# Redesigning an antibody against limonene-1,2-epoxide hydrolase

The target is limonene-1,2-epoxide hydrolase: MSAEEVVRAEIAAWGRNDVDEVMSHFADDATFFIGPEYPELAGRDAIQQIMKAFFARGKCVDLEIRHLAVTGNVVLMERFDHWIVEGKQKSWPVMGAYEVRDGKITAWREYFFTPPED

The starting antibody Fv, numbered sequentially along each chain: VH: EVQLVESGAEVKKPGSSVKVSCKASGDTFKRSAFSWVRQAPGQGLEWMGGIDLFYGTTNYAQKFQGRVTITADESTSTAYMELSSLRSEDTAVYYCAREQTFGMGPIPVVTAIQVWGQGTTVTVSS VL: QSALTQPASVSGSLGQSVTISCTGSSSDIGDDNFISWYQQHPGKAPNLMIYDGIRRSGVSNRFSGSKSGNTASLTISGLQAEDEADYYCSSYDSSGIYVFGGGTKLTVL

This is the structural model for those sequences.
């Protein structure tokens, strides 16, 4: 599968809310980065534990891909995530970068901001 | 770096109340969760309760239900713990602590207590 | 009923490995519970070492956590003098409740 196909399949899997399917696209040595304020997760087991926590707190409606570009084995994406958390719709934009090797995601990096509160 | 600074030591009489403050540095206070943990002299850690500012929930350990109140003031980035009807066995160091916040985007997920205040000594004596 | 049980003390010699156990009910140490380990030196606040098997950034790889059945374990390999401290396990459930174990004093011989 191409890097784009791997990442698109992974993004689609989130909307089915199945941790095993989401995790099926990660390499054993994958990393997951969600910003400098949080520890980068290293390894499949660490990522899985956090993914379980995400799905325990909310239901993914859709990770909406708006634009996607590919450079070599790297996929770059503008997406808009849609979740239901405690019965309320929550949506936010994300810029992402994904590295793919041997049909698996080896690095998933997210860039977003938390807007200032009023 | 994120820091938690607690109010100073207190000496209290039995039957009174104490309110300990915990000022947090950081720009994510509204998305944070805070716990209060106490430790009596020579004893272990005892979770008292916590407040989750993103979900707007407050939880208390059963032992303290009815005596503890945990609140927060977002305008000052300060959490509070008030313990009423004090007894000598309430003599302890009281820690505030910020929980680890992994995000699903801007939505926090809490898994552990990461940042601890310096502790506030509360002494209850006649 | 929702107590986490740790041995009161463990000891080991420099360079050896020790394991500290934390045992609870299936509701305290199950698949849906986040198990963490804290180190506390005398006169200091606790310090998070391991959360749900993940080492906190900056924690030596000599520290590892695991969970099997109703028992969580902290293993410290290559014991050093500074490892002498009290160690606490905790459980966090989806309802937002934490429970601490009674603590274990580690003595390095």
């Amino acid at each position: 599968m191409s890097a784009e196909e791997v990442v698109r399949a992974e993004i689609a899997a989130w909307g089915r809310n199945d941790v095993d399917e989401v995790m099926s696209h990660f390499a054993d040595d994958a990393t997951f980065f969600i910003g400098p304020e949080y520890p980068e997760l290293a390894g499949r087991d660490a990522i899985q534990q956090i993914m379980k926590a995400f799905f325990a707190r909310g239901k993914c409606v859709d990770l909406e891909i708006r634009h996607l570009a590919v450079t070599g084995n790297v996929v770059l994406m503008e997406r808009f995530d849609h979740w239901i958390v405690e019965g309320k719709q929550k949506s936010w934009p994300v810029m992402g970068a994904y590295e793919v090797r041997d049909g698996k995601i080896t690095a998933w990096r997210e860039y977003f901001f938390t807007p200032p509160e009023d | 770096e994120v820091q938690l600074v607690e109010s100073g030591a207190e000496v209290k009489k039995p039957g009174s109340s104490v309110k300990v403050s915990c000022k947090a540095s950081g720009d994510t206070f509204k998305r944070s969760a805070f716990s209060w943990v106490r430790q009596a002299p020579g004893q272990g850690l005892e979770w008292m309760g916590g407040i989750d500012l993103f979900y707007g929930t407050t939880n208390y350990a059963q032992k303290f239900q009815g005596r503890v109140t945990i609140t927060a003031d977002e305008s000052t980035s300060t959490a509070y713990m008030e313990l009423s009807s004090l007894r000598s066995e309430d003599t302890a160091v009281y820690y505030c602590a910020r929980e680890q916040t992994f995000g699903m985007g801007p939505i926090p997920v809490v898994t552990a207590i990461q940042v601890w205040g310096q502790g506030t000594t509360v002494t209850v004596s006649s | 009923q929702s107590a986490l049980t740790q041995p009161a003390s463990v000891s080991g010699s420099l360079g050896q490995s020790v394991t500290i156990s934390c045992t609870g009910s299936s509701s305290d140490i199950g698949d849906d519970n986040f198990i963490s380990w804290y180190q506390q030196h005398p006169g200091k606040a606790p310090n998070l070492m391991i959360y749900d098997g993940i080492r906190r950034s900056g924690v030596s790889n000599r520290f590892s956590g695991s969970k099997s059945g109703n028992t969580a374990s902290l293993t410290i390999s290559g014991l050093q003098a500074e490892d002498e401290a009290d160690y606490y396990c905790s459980s966090y459930d989806s309802s937002g409740i934490y429970v601490f174990g009674g603590g274990t004093k580690l003595t390095v011989l």

Every structure and binding outcome here is a computed prediction, not a measurement.

## Design 1: heavy-chain Y55R

Compared with the starting antibody, heavy-chain Y55R ranks about equally for predicted binding. The CDR-H2 tyrosine rests against target V85, while the arginine finds no lasting partner. That contact seems to matter little at this stage, and the starting antibody remains the current lead.

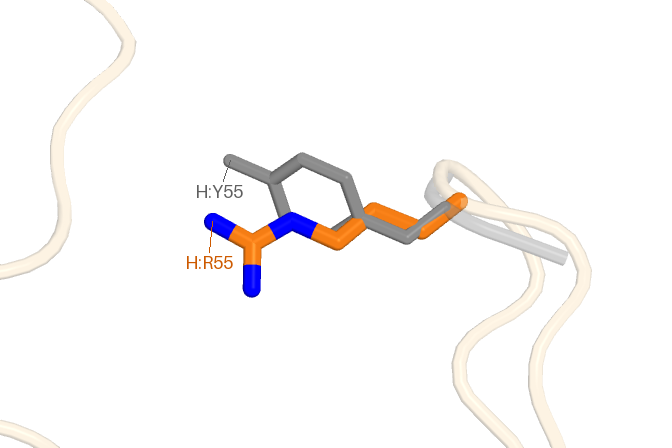
Heavy-chain Y55R, with the old binder laid onto the new pose, the old side chain gray and the new one orange; target residues, otherwise blue, are too distant to draw. The close-ups each come from a single predicted structure, whose polar contacts are dashed; the discussion ignores those that don't recur across predictions.

## Design 2: heavy-chain G105Y

With heavy-chain G105Y, the antibody is expected to bind less tightly. This CDR-H3 glycine just grazes target W92 and F112. The variant cannot be placed reliably on the target, so its contacts are unknown, but a large ring may crowd the spot or disturb the loop. Glycine stays.

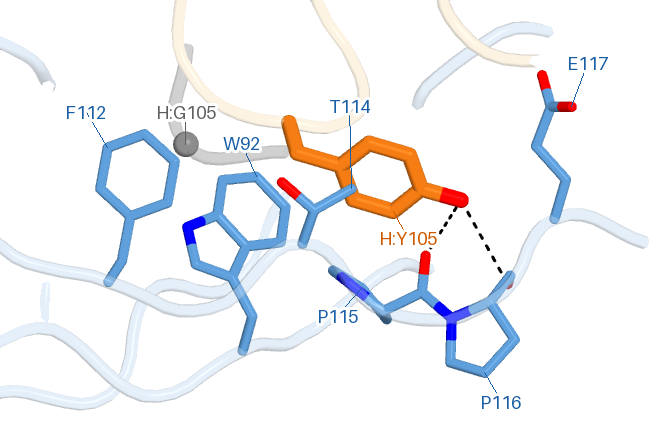
Heavy-chain G105Y with target W92, F112 and T114 through E117.

## Design 3: heavy-chain M104F

Heavy-chain M104F behaves as a weaker binder in the model and is dropped. The CDR-H3 methionine nestles against target F54, W83 and W92, while the phenylalanine version yields no trustworthy complex. A flexible side chain may fit among these rings better than another rigid ring does.

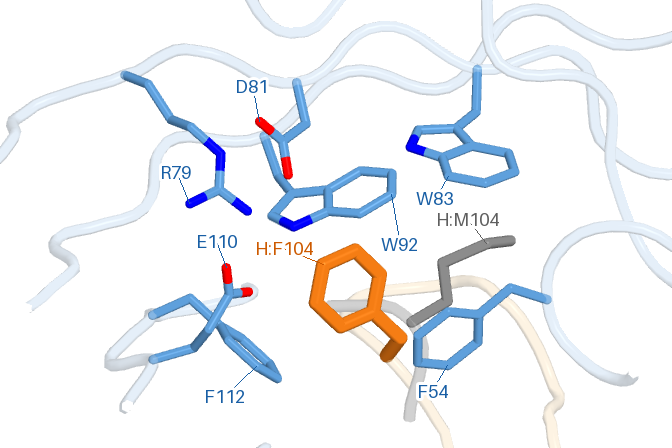
Heavy-chain M104F with target residues including F54, W83, W92 and F112.

## Design 4: heavy-chain R31T/G105M/I107L

Predicted binding deteriorates after heavy-chain R31T/G105M/I107L. In the current lead, heavy-chain R31 hydrogen-bonds to target T114, and heavy-chain I107 lies against target V85, K90 and W92. Disturbing either could hurt, as could adding bulk at heavy-chain G105. The new geometry is too uncertain to tell, and none of the swaps is kept.

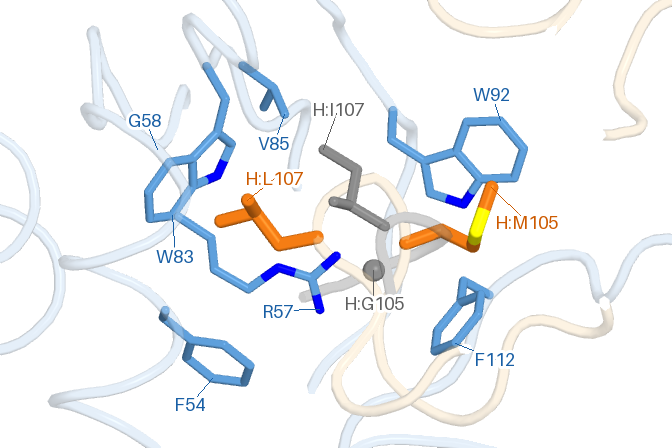
Heavy-chain G105M/I107L with target residues including W83, V85, W92 and F112.

## Design 5: heavy-chain P108L and light-chain G53N

Heavy-chain P108L with light-chain G53N gives a binder predicted to be far tighter, and it becomes the current lead. Neither original residue holds a steady contact. The new CDR-H3 leucine only brushes target Y38 and R57, and the CDR-L2 asparagine stays unengaged.

The antibody shifts on the target, however. Heavy-chain P106 gains contact with target W83, V85 and K90, while heavy-chain I107 leaves target W92. Removing a proline may let CDR-H3 settle differently, though neither swap can be credited alone.

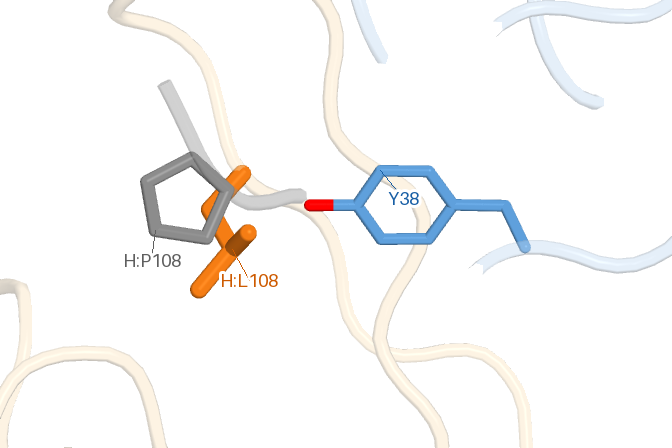
Heavy-chain P108L with target Y38.

## Design 6: heavy-chain P106G

Put simply, heavy-chain P106G makes the modelled antibody stick far more tightly, and it is carried forward. The proline sits against target W83, V85, K90 and W92. Glycine trades that packing for a backbone hydrogen bond to target K90.

Heavy-chain Y55 and I107 regain target V85 and W92, respectively. Meanwhile, heavy-chain F102 loses target F54, light-chain D31 loses a backbone hydrogen bond to target Q49, and light-chain D32 loses a salt bridge to target K52. Glycine's backbone freedom plausibly allows a fit that outweighs these losses.

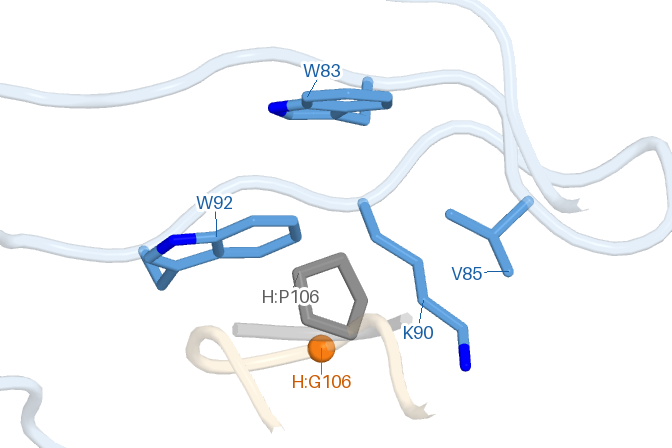
Heavy-chain P106G with target W83, V85, K90 and W92.

## Design 7: heavy-chain F102Y/G106N/I107V

Against the current lead, heavy-chain F102Y/G106N/I107V ranks lower for predicted binding and is set aside. The tyrosine keeps the phenylalanine's contacts and adds target F54. The asparagine leans on target K90 and W92 but lacks the backbone hydrogen bond, and the shorter valine no longer reaches target V85. Those losses are plausible causes, though the swaps are not separated here.

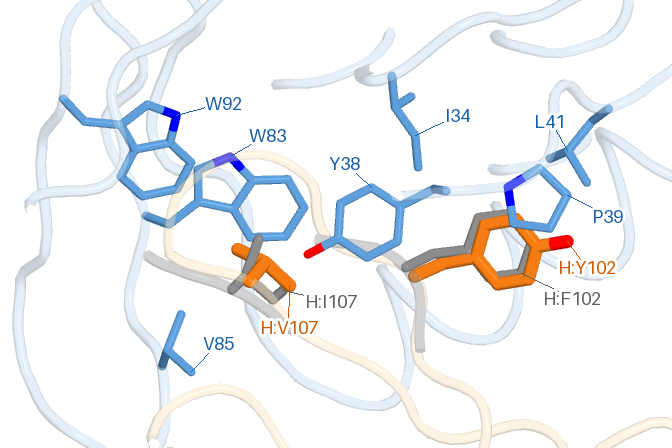
Heavy-chain F102Y/I107V with target I34, Y38, P39, L41, W83, V85 and W92.

## Design 8: light-chain G96D

With light-chain G96D, the antibody is expected to bind more tightly. The CDR-L3 glycine has no stable partner, whereas aspartate forms a salt bridge with target R57. Pairing with that positive charge probably explains the gain, even though heavy-chain M104 slips away from target W83. This becomes the current lead.

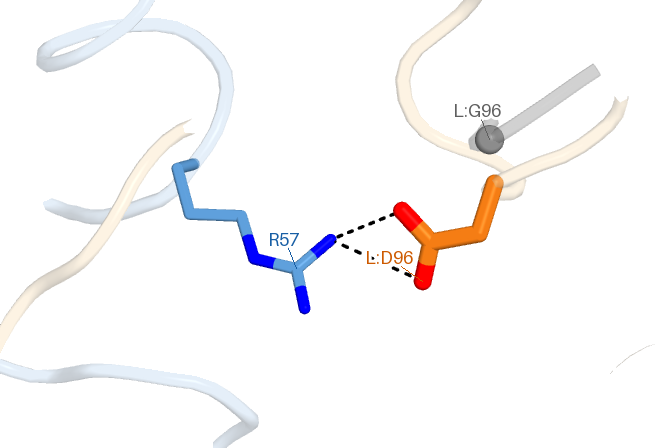
Light-chain G96D with target R57.

## Design 9: heavy-chain T101M and light-chain D31L

The variant with heavy-chain T101M and light-chain D31L behaves as a poorer binder in the model. The CDR-H3 methionine only skims target Y38, as threonine did. In CDR-L1, leucine loses the aspartate's faint contact with target K52. Removing a negative charge near that lysine may be the cost, although heavy-chain M104 does recover target W83. Neither swap is kept.

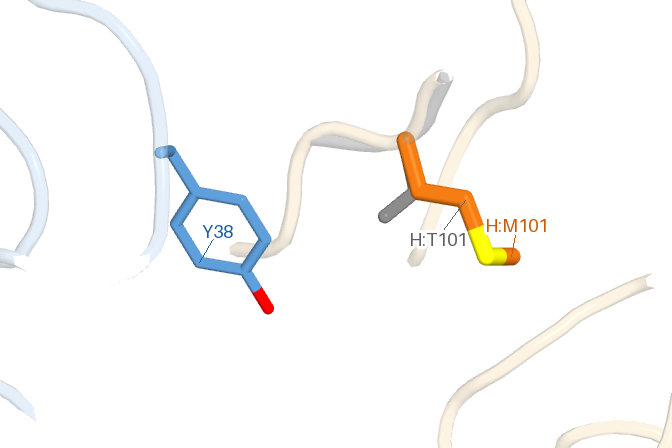
Heavy-chain T101M with target Y38.

## Design 10: heavy-chain T28N

Predicted binding remains comparable after heavy-chain T28N. This CDR-H1 position exchanges a glancing contact with target E117 for one with target E37. Neither small polar side chain appears to contribute much, and the current lead stands.

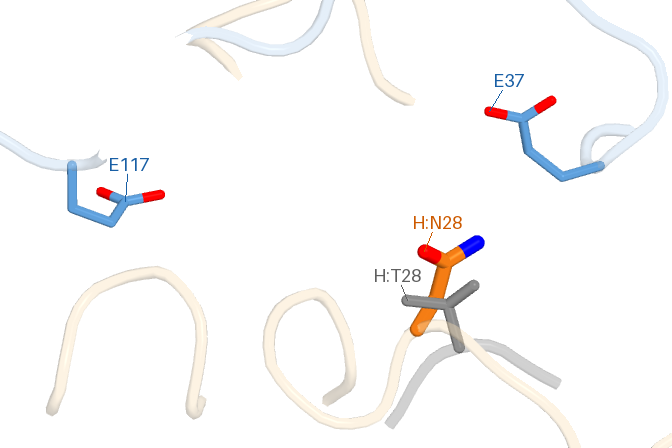
Heavy-chain T28N with target E37 and E117.

## Design 11: heavy-chain D52N/E99D/T111V

Heavy-chain D52N/E99D/T111V is predicted to be tighter than the current lead and replaces it. In CDR-H2, asparagine gives up the aspartate's slight contact with target R57. In CDR-H3, position 99 stays unengaged, and V111 grazes target I50 just as threonine did. Elsewhere, light-chain I54 picks up target L41. These small changes do not clearly explain the gain.

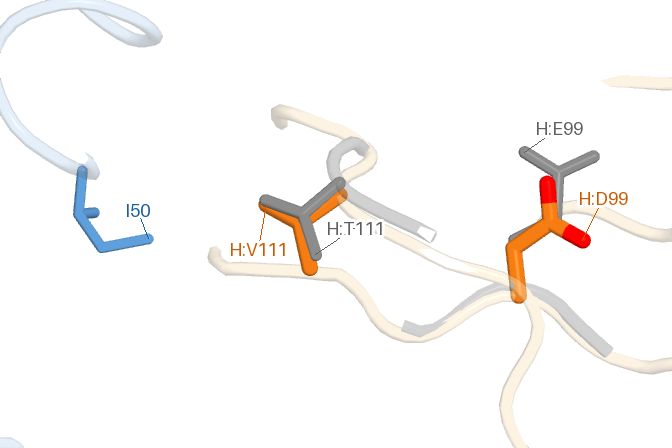
Heavy-chain E99D/T111V with target I50.

## Design 12: heavy-chain F102Y/I107R and light-chain D96G

Heavy-chain F102Y/I107R with light-chain D96G makes the modelled antibody stick far less tightly, and the design is discarded. No dependable structure emerges, so only the old contacts offer clues. Light-chain D96G removes the salt bridge to target R57. Heavy-chain I107R puts a positive charge where isoleucine met that same arginine and the hydrophobic target residues F54, W83, V85 and W92. Either could be costly.

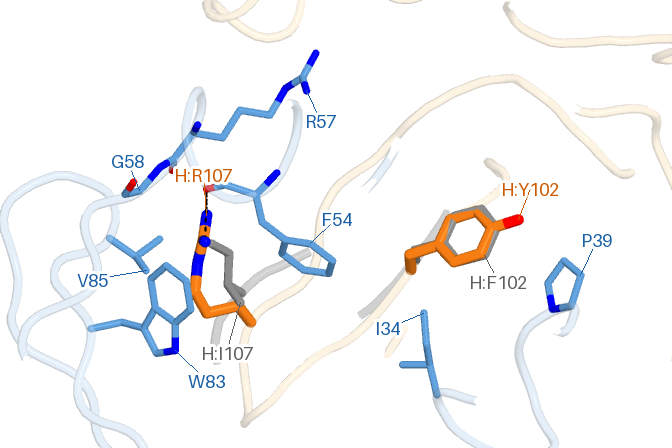
Heavy-chain F102Y/I107R with target residues including I34, P39, F54, R57, W83 and V85.

## Design 13: heavy-chain F102I/G105S and light-chain I54V

Next to the current lead, heavy-chain F102I/G105S with light-chain I54V ranks far lower for predicted binding and is not kept. Heavy-chain F102 spans target I34, Y38, P39, L41, I50 and F54, but isoleucine retains only I50. Light-chain I54V trades target L41, A46 and I50 for P39.

The serine hydrogen-bonds to target D81 and presses against target W92 and F112. Its neighbours let go, though: heavy-chain Q100 loses target P39, heavy-chain G103 its backbone hydrogen bond to target Y38, and heavy-chain M104 its contact with target F112. The lost packing likely outweighs what serine adds.

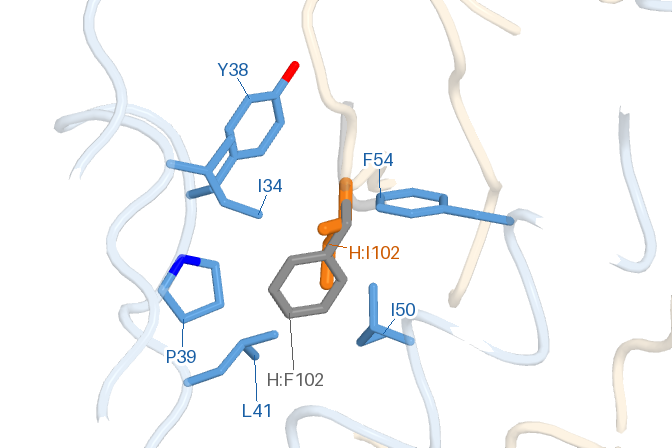
Heavy-chain F102I with target I34, Y38, P39, L41, I50 and F54.

## Design 14: heavy-chain F102Y

With heavy-chain F102Y alone, the antibody is expected to bind about as tightly, so the current lead is unchanged. Tyrosine meets the same target residues as phenylalanine, suggesting that the ring matters and the hydroxyl is tolerated. This points to the accompanying swaps as the likelier problems in designs 7 and 12.

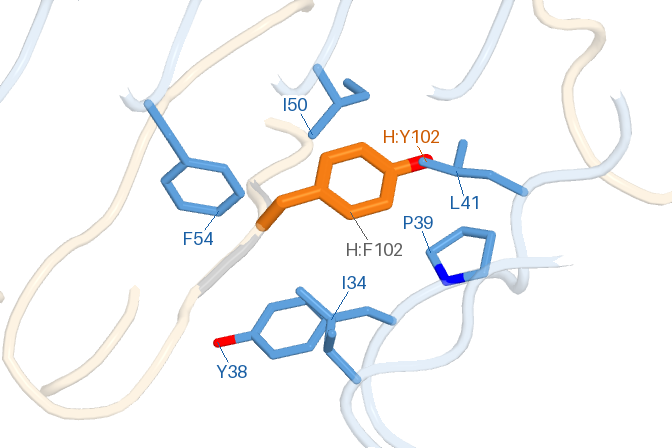
Heavy-chain F102Y with target I34, Y38, P39, L41, I50 and F54.

## The final antibody

The best overall is design 11, carrying heavy-chain D52N/E99D/P106G/P108L/T111V and light-chain G53N/G96D. Its interface is modelled with confidence, and its predicted binding is far better than the starting antibody's.

Final sequence: VH: EVQLVESGAEVKKPGSSVKVSCKASGDTFKRSAFSWVRQAPGQGLEWMGGINLFYGTTNYAQKFQGRVTITADESTSTAYMELSSLRSEDTAVYYCARDQTFGMGGILVVVAIQVWGQGTTVTVSS VL: QSALTQPASVSGSLGQSVTISCTGSSSDIGDDNFISWYQQHPGKAPNLMIYDNIRRSGVSNRFSGSKSGNTASLTISGLQAEDEADYYCSSYDSSDIYVFGGGTKLTVL

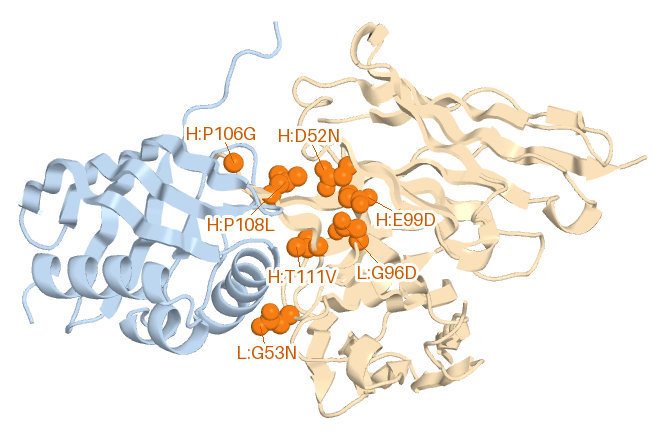
The final complex, with the target pale blue, the antibody pale orange and side chains that differ from the start as orange spheres.

## What this target wants

The predictions favor a hydrophobic CDR-H3 with glycines between its larger side chains. Heavy-chain 102 suits an aromatic ring against the target patch around Y38, L41 and I50. Heavy-chain 104 suits a flexible methionine among target W14, F54 and F112. Heavy-chain I107 and V109 supply branched nonpolar side chains around target F54, with the isoleucine also reaching target W83, V85 and W92. Heavy-chain G103 and G106 make backbone hydrogen bonds to target Y38 and K90.

Around that core, the models favor a negative charge at light-chain 96, facing target R57. Light-chain F34, D52 and I54 cover the target helix around Q49 and I50, and heavy-chain Y55 rests by target V85.

The predictions argue against tyrosine at heavy-chain 105, phenylalanine at 104 and proline at 106. More tentatively, since these swaps come in combinations, they discourage shrinking heavy-chain F102 or light-chain I54, shortening or charging heavy-chain I107, and removing light-chain D31's charge near target K52.